Designing a minibinder against a LysM domain-containing protein

Target sequence, a LysM domain-containing protein (possibly one domain of it) from the Closterium peracerosum-strigosum-littorale complex: MWPFGNPEKPQALPLRHEGGRSYYDVQLGDNLTKIAGQLGSTVEILMQANALRSDLLRPGQSLWVPRTYTIAKGDTLYAIAREHDTTVDAIMQINNIQDANLIHTGDIILLP

Starting binder, a minibinder of 77 residues: DPDDDLPWVILRFYDADGKKLDPMLVPPEPDTDLIREVFAEHPDIVRVRVIDEDGNELTGGERIKRLRRAIARLLAQ

A model of the two together, with the target as the first chain:
Amino acid sequence: MWPFGNPEKPQALPLRHEGGRSYYDVQLGDNLTKIAGQLGSTVEILMQANALRSDLLRPGQSLWVPRTYTIAKGDTLYAIAREHDTTVDAIMQINNIQDANLIHTGDIILLP
Amino acid sequence: DPDDDLPWVILRFYDADGKKLDPMLVPPEPDTDLIREVFAEHPDIVRVRVIDEDGNELTGGERIKRLRRAIARLLAQ
């Protein structure tokens, strides 16, 4: 309950939280561009995270909404993995990174 | 016709250059106001295909044929 009555929050996509991850269930009228825009994400991130081969979706399809991290100067995958309670191997696997030392400032990576 | 039993279909939109535009998930007898809104937001749409989630064109059934006719009428406006 909000302190000044019960004001509605701004319209946002309803996310289902399960097992430490956030999911969005596709609705009639959706497409990836619309979903990505409402999540503050990109079609590319959603497709990568969900192994999508095309922009075609079905109603009720569950999309993982990944957390992302933007590589900053001086970052290492080791430090990022520790800070976010994951492993370097898990980060490398989900991001198809071949060399843990080959990351660049400004790169956006998925967090498992 | 098995295409008439589908609870939803996909509208695939194209511009005059044949470029794919964002698709739309609809029931097979959709509210035409929603489709009209898409055409208003994207006046570059010149062609629509009715497809399944695998990209296969849906060709059978009276509901699909009615949907195609409704779309053709909206495009002509």
């Amino acid at each position: 309950m909000w302190p000044f009555g019960n004001p509605e929050k701004p319209q946002a996509l309803p996310l289902r939280h399960e097992g430490g991850r956030s999911y969005y269930d596709v609705q009639l009228g959706d497409n990836l561009t619309k979903i990505a825009g409402q999540l503050g994400s990109t079609v590319e991130i959603l497709m990568q995270a969900n192994a999508l081969r095309s922009d075609l979706l079905r109603p009720g399809q569950s999309l993982w909404v990944p957390r992302t991290y933007t590589i900053a100067k001086g970052d290492t995958l080791y430090a990022i993995a520790r800070e976010h309670d994951t492993t370097v191997d898990a980060i490398m696997q989900i991001n198809n990174i071949q060399d843990a030392n080959l990351i660049h400032t400004g790169d956006i990576i998925l967090l498992p | 016709d098995p295409d008439d039993d589908l609870p939803w279909v996909i509208l695939r939109f194209y511009d005059a250059d044949g470029k794919k535009l964002d698709p739309m998930l609809v029931p097979p007898e959709p509210d035409t106001d929603l489709i009209r809104e898409v055409f208003a937001e994207h006046p570059d749409i010149v062609r629509v295909r009715v497809i399944d989630e695998d990209g296969n064109e849906l060709t059978g059934g009276e509901r699909i044929k009615r949907l195609r006719r409704a779309i053709a009428r909206l495009l002509a406006q």

The site lies mainly on two stretches of the target: V26 to T33, which runs from a strand through a loop into a helix, and the loop from D55 to P59. At the start, binder D22 meets the first stretch, W8, I10, R12, I51 and E53 meet the second, and P23 and L25 reach both. Binding is judged from the interfaces of predicted structures, so structures and outcomes alike are computed, not measured.

Every mutation is in the binder. Each round starts from the working design, the best so far, and is compared with it.

Round 1. Problem: What does P23Y+E53S, a pair of loop mutations, do to the starting design? Solution: Predicted affinity falls sharply, and the pair is dropped. P23 lies against target N31, D55 and L56, its backbone hydrogen-bonded to N31, while E53 touches target R58. The variant cannot be placed reliably on the target, and the effects of the two mutations cannot be separated.

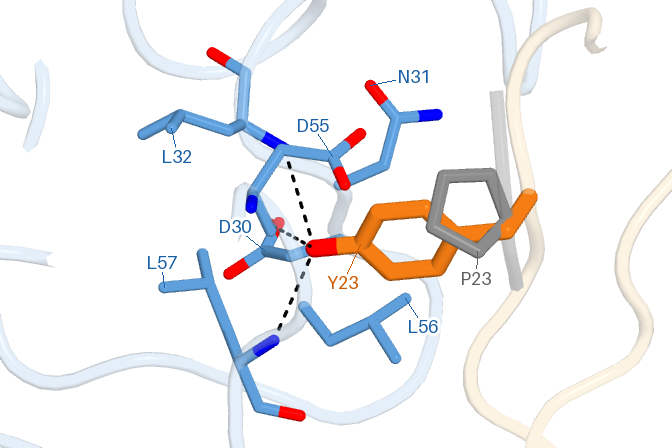
P23Y beside target D30 to L32 and D55 to L57, with the old side chain gray, the new one orange and target residues blue. The close-ups each come from a single predicted structure, whose polar contacts are dashed; the discussion ignores those that don't recur across predictions.

Round 2. Problem: How does R12F+D22T fare, in the first strand and a loop? Solution: It ranks higher and becomes the working design. R12's salt bridge to target D55 goes, and F12 finds no steady partner. D22 touches target N31 and hydrogen-bonds to T33, whereas T22 bonds to the backbone of target L32 and T33, makes further hydrogen bonds to T33, and nestles against L32, V43 and D55. The binder shifts: W8, L21 and M24 gain target L28, T33 and G29 respectively, while W8 leaves target R58 and P23 leaves target N31. Threonine's hydroxyl and methyl plausibly suit this partly polar niche, though neither mutation is tested alone.

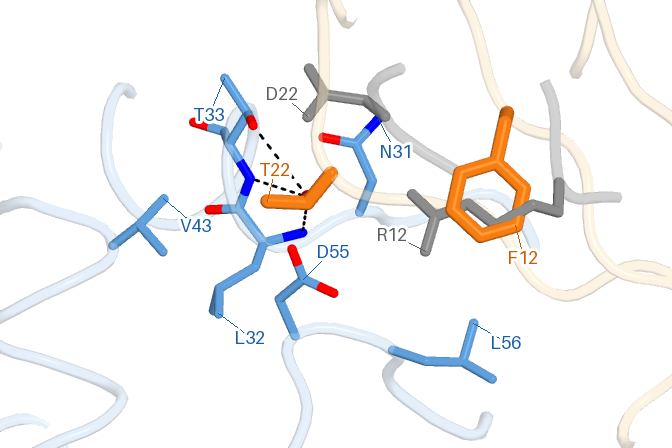
R12F+D22T with target N31, L32, T33, V43, D55 and L56.

Round 3. Problem: What follows from the loop mutation P23E? Solution: The variant is predicted to bind far worse. P23 rests on target D55 and L56, and with glutamate no dependable binding position emerges. Proline's ring probably shapes this loop, and an acid may also be repelled by target D55.

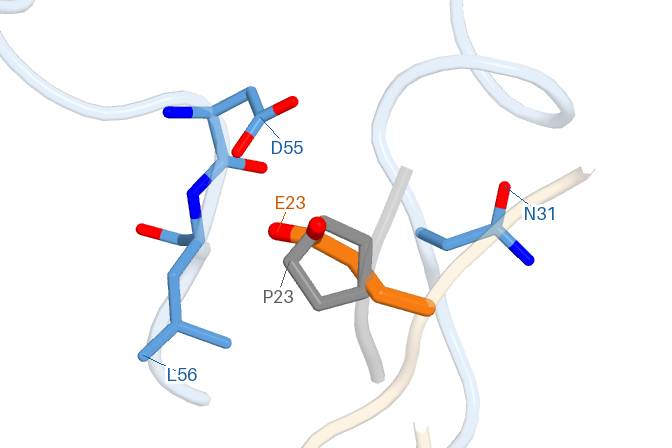
P23E laid onto the earlier design's pose, near target N31, D55 and L56.

Round 4. Problem: Where does T22H, in the same loop, rank? Solution: Far lower, so T22 stays. Threonine's hydrogen bonds to target L32 and T33 give way to a complex too uncertain to interpret. A histidine ring is likely too large for the space beside target V43.

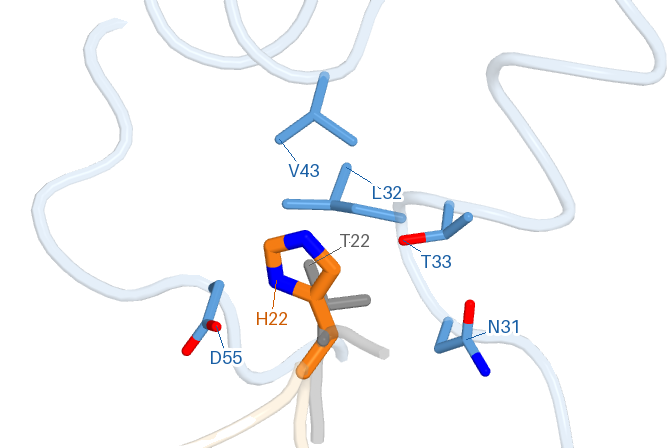
T22H among target N31, L32, T33, V43 and D55.

Round 5. Problem: What happens when P27L replaces another loop proline? Solution: Predicted affinity is lower, and P27 is kept. Proline only grazes target L28. Leucine packs against it, and binder L25 gains a backbone hydrogen bond to target G29, but binder L34 loses target L28 and G29. The new contacts may be worth less than those they displace.

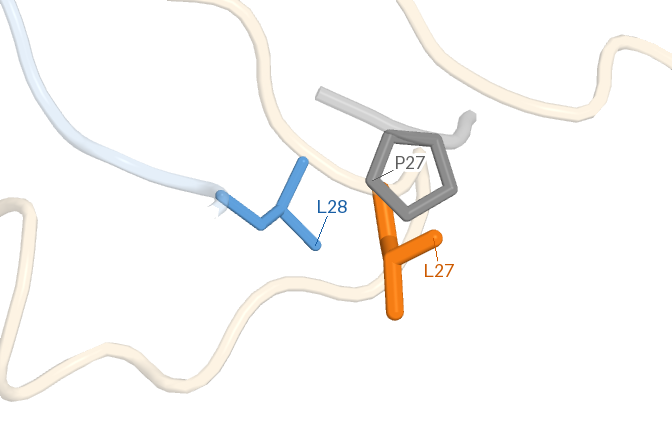
P27L next to target L28.

Round 6. Problem: What does E53K, a charge reversal in a loop, do? Solution: Predicted affinity falls steeply. In the working design E53 forms a salt bridge with target R58, whereas lysine makes no lasting contact. Binder L25 gains backbone bonds to target G29 and D30 and trades target L56 for L57, and binder L34 loses target L28. The broken charge pair is the likeliest cause.

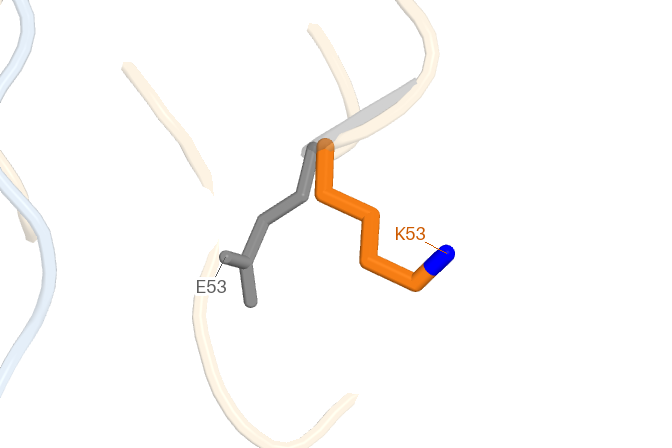
E53K with the old binder laid onto the new pose and no target residue close enough to draw.

Round 7. Problem: How does the loop respond to T22L? Solution: This variant ranks far lower. The model no longer settles on a bound arrangement. Leucine is bulkier than threonine and has no hydroxyl to offer the backbone of target L32 and T33. Together with T22H, this suggests a niche that needs both small size and hydrogen bonding.

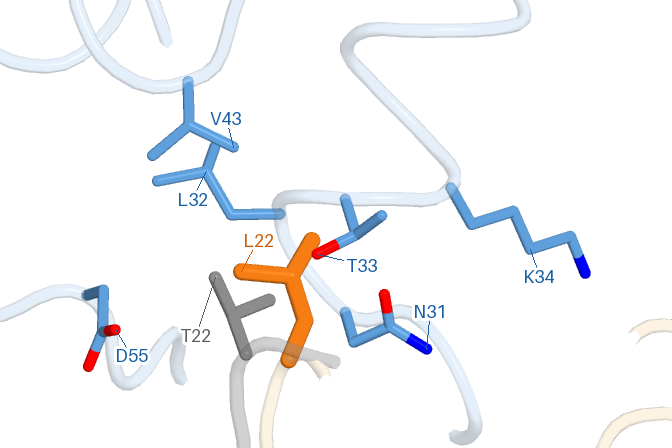
T22L laid onto the earlier design's pose, with target N31 to K34, V43 and D55.

Round 8. Problem: What comes of I10A+K19D, in the first strand and a loop? Solution: The design is predicted to bind much worse. Alanine still touches target L56, as isoleucine does, and neither residue at binder position 19 has a steady contact. Binder K20 gains a salt bridge to target D55, but L21 loses target T33. T22 moves against target N31 and T33, giving up V43 and one hydrogen bond to T33. Thinner cover over target L56 could be responsible, although K19D may contribute.

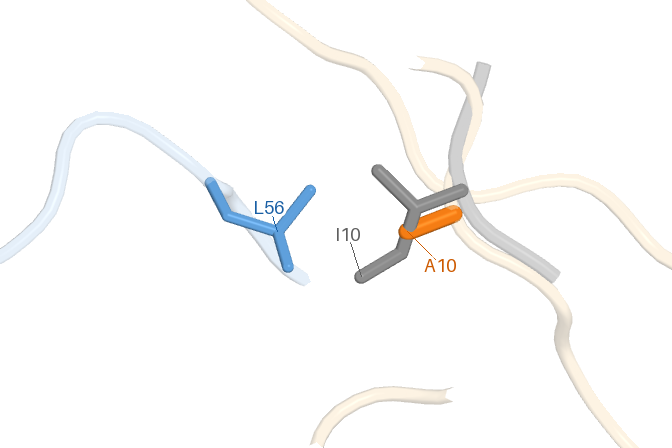
I10A beside target L56.

Round 9. Problem: How does L25F, in the second strand, compare? Solution: Its predicted affinity is far lower. Leucine touches target L56 and R58; phenylalanine keeps both and adds L57, P59 and a backbone bond to G29. Target L28 meanwhile exchanges binder L34 for P27. These contacts do not explain the loss, and they show that a longer contact list need not rank higher.

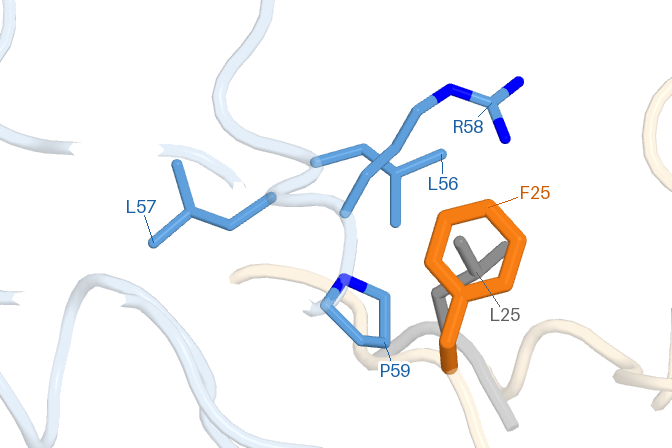
L25F with target L56, L57, R58 and P59.

Round 10. Problem: What is the effect of the loop mutation E53R? Solution: It ranks far lower, and E53 stays. The salt bridge to target R58 disappears, and arginine finds no regular partner. Both positive side chains tried here fare alike, which points to a need for charge complementarity.

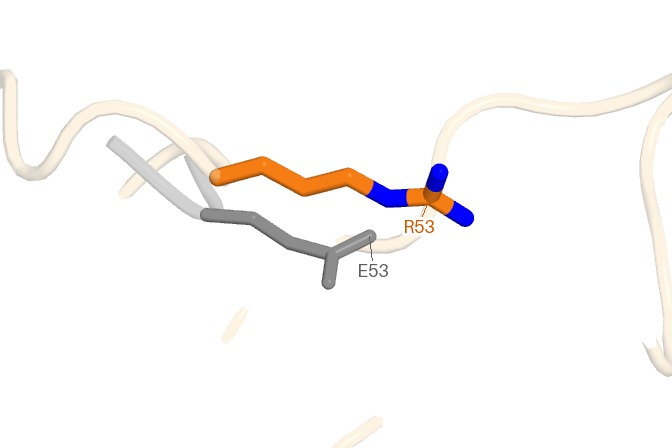
E53R with the old binder laid onto the new pose and no target residue within drawing range.

Round 11. Problem: What does K19N+L25Y do, in a loop and the second strand? Solution: Predicted affinity falls a long way. K19 has no steady contact to lose, L25 sits on target L56 and R58, and the variant has no trustworthy placement. Given L25F, an aromatic ring at position 25 is the stronger suspect, but this pair does not isolate it.

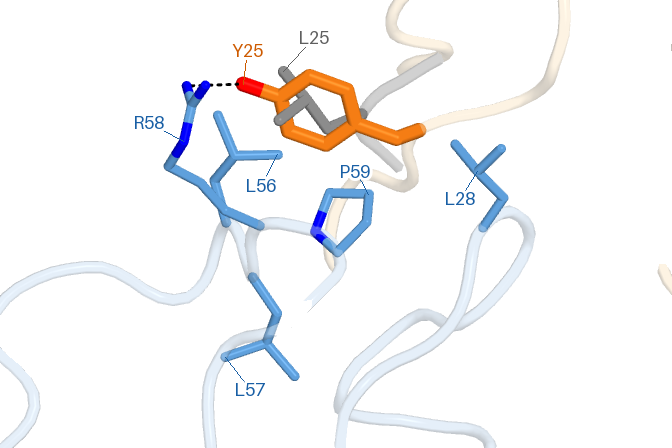
L25Y with target L28 and L56 to P59.

Round 12. Problem: Where does K19S+E37R, in a loop and the first helix, leave the design? Solution: It ranks about the same and is not adopted. Neither K19 nor S19 engages the target consistently. E37 just brushes target K34, R37 holds no contact, and binder P27 settles against target L28. Both mutated positions appear peripheral.

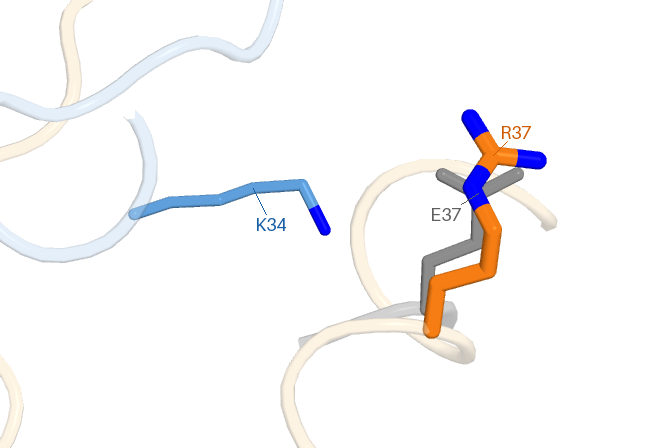
E37R near target K34.

Round 13. Problem: What follows from L21M, in a loop? Solution: Predicted affinity is essentially unchanged, and L21 remains. Methionine leans on target T33 just as leucine does, suggesting that either nonpolar side chain can cover this spot.

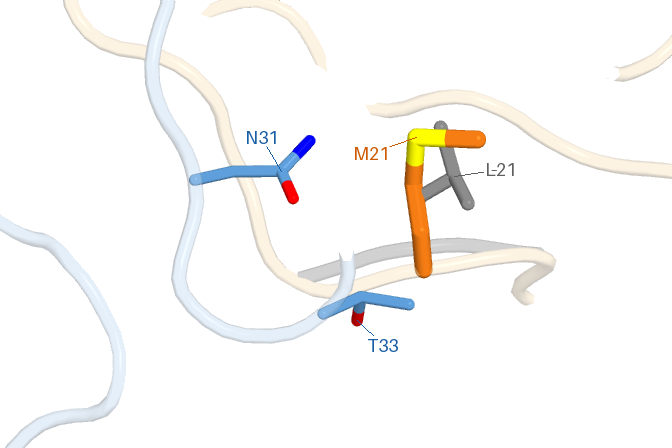
L21M beside target N31 and T33.

Round 14. Problem: How does L21D+P23S, within one loop, fare? Solution: It is predicted to bind far worse. L21 covers target T33 and P23 covers target D55 and L56, but the variant yields no credible complex. Lost nonpolar contact, a looser loop or both could account for this.

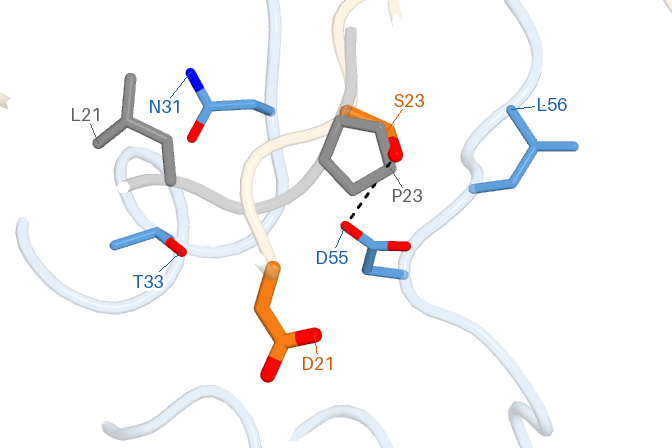
L21D+P23S with target N31, T33, D55 and L56.

Round 15. Problem: What does the charge reversal K19E do in that loop? Solution: The ranking holds about level, and K19 is retained. Lysine has no steady partner, while glutamate lies near the like charge of target D55. Any repulsion seems to cost little, perhaps because the side chain can turn toward solvent.

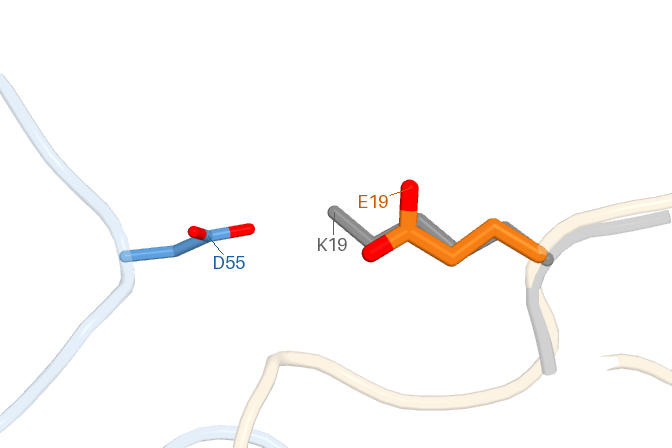
K19E near target D55.

Round 16. Problem: What happens when E37D shortens an acid in the first helix? Solution: Predicted affinity is about the same, so the working design stands. Glutamate's glancing contact with target K34 is absent with aspartate. As with E37R, it appears dispensable.

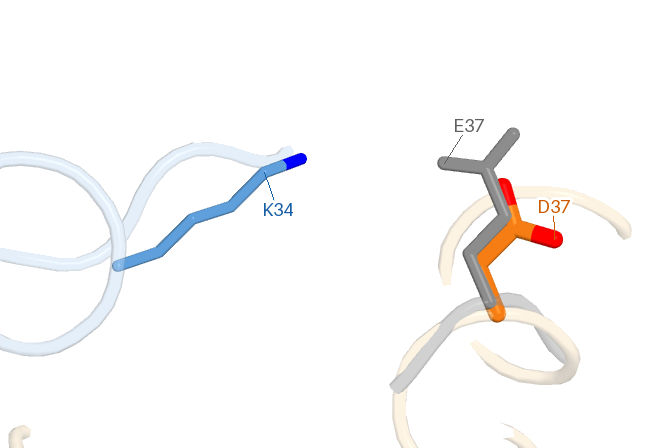
E37D near target K34.

Round 17. Problem: Where does the loop mutation L21E rank? Solution: Much lower than the working design. Glutamate keeps leucine's contact with target T33 and adds hydrogen bonds to N31 and T33. However, binder T22 loses target V43 and the bond from its own backbone to T33. Binder L25 gains backbone bonds to target G29 and D30 and moves from target L56 to L57. The new polar contacts may pull T22 out of its niche.

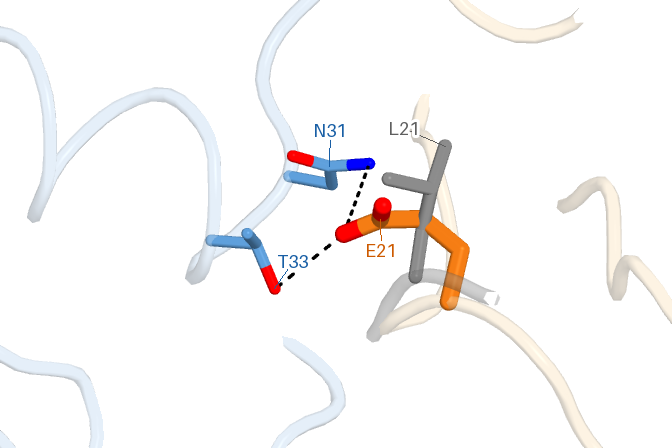
L21E beside target N31 and T33.

Round 18. Problem: What comes of I10Y, in the first strand? Solution: Predicted affinity rises, and the mutation is carried forward. Isoleucine touches only target L56; tyrosine also reaches L57 and hydrogen-bonds to its backbone. Binder W8 gains target R58, F12 gains target L56, and L25 trades target L56 for L28, while binder L34 loses target L28 and G29. The ring probably covers the two leucines while its hydroxyl anchors to the backbone.

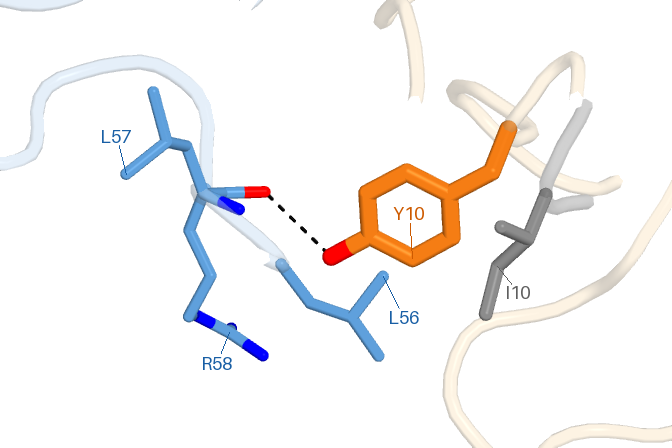
I10Y with target L56, L57 and R58.

The best design overall carries I10Y+R12F+D22T. It ranks far higher than the start, and its interface is predicted with confidence.

Final sequence: DPDDDLPWVYLFFYDADGKKLTPMLVPPEPDTDLIREVFAEHPDIVRVRVIDEDGNELTGGERIKRLRRAIARLLAQ

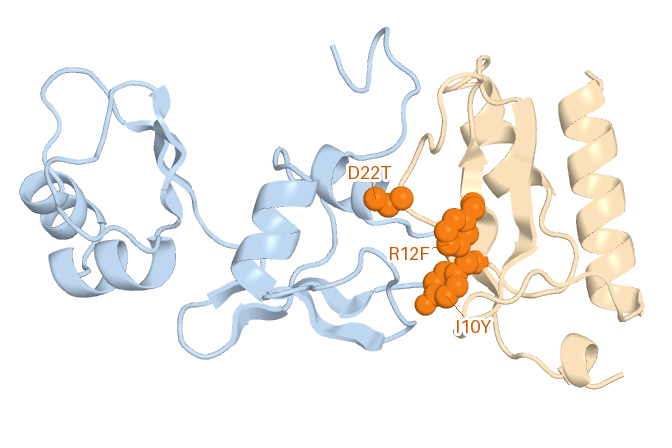
The whole final complex, with the target pale blue, the binder pale orange and side chains that differ from the start as orange spheres.

What does this target want from a binder? The predictions favor a small, hydrogen-bonding threonine at binder position 22, bonded to target L32 and T33 and tucked against V43. On either side they favor leucine or methionine at 21, over target T33, and proline at 23, against target D55 and L56.

Along the target's L56 to P59 loop, they favor tyrosine at binder position 10, accompanied by W8 and F12, whose separate contributions are untested. They also favor glutamate at 53, opposite target R58, and leucine at 25, where the final backbone pairs with target G29 and D30. Binder positions 19 and 37 look tolerant, although K19 forms a salt bridge to target D55 in the final model and is not retested there.

The predictions argue against bulky residues at 22, an acid at 21, aromatic rings at 25, leucine at 27, positive charge at 53 and replacing the proline at 23. They favor added contacts only selectively, so check each gain against what it may cost T22 and the E53 salt bridge.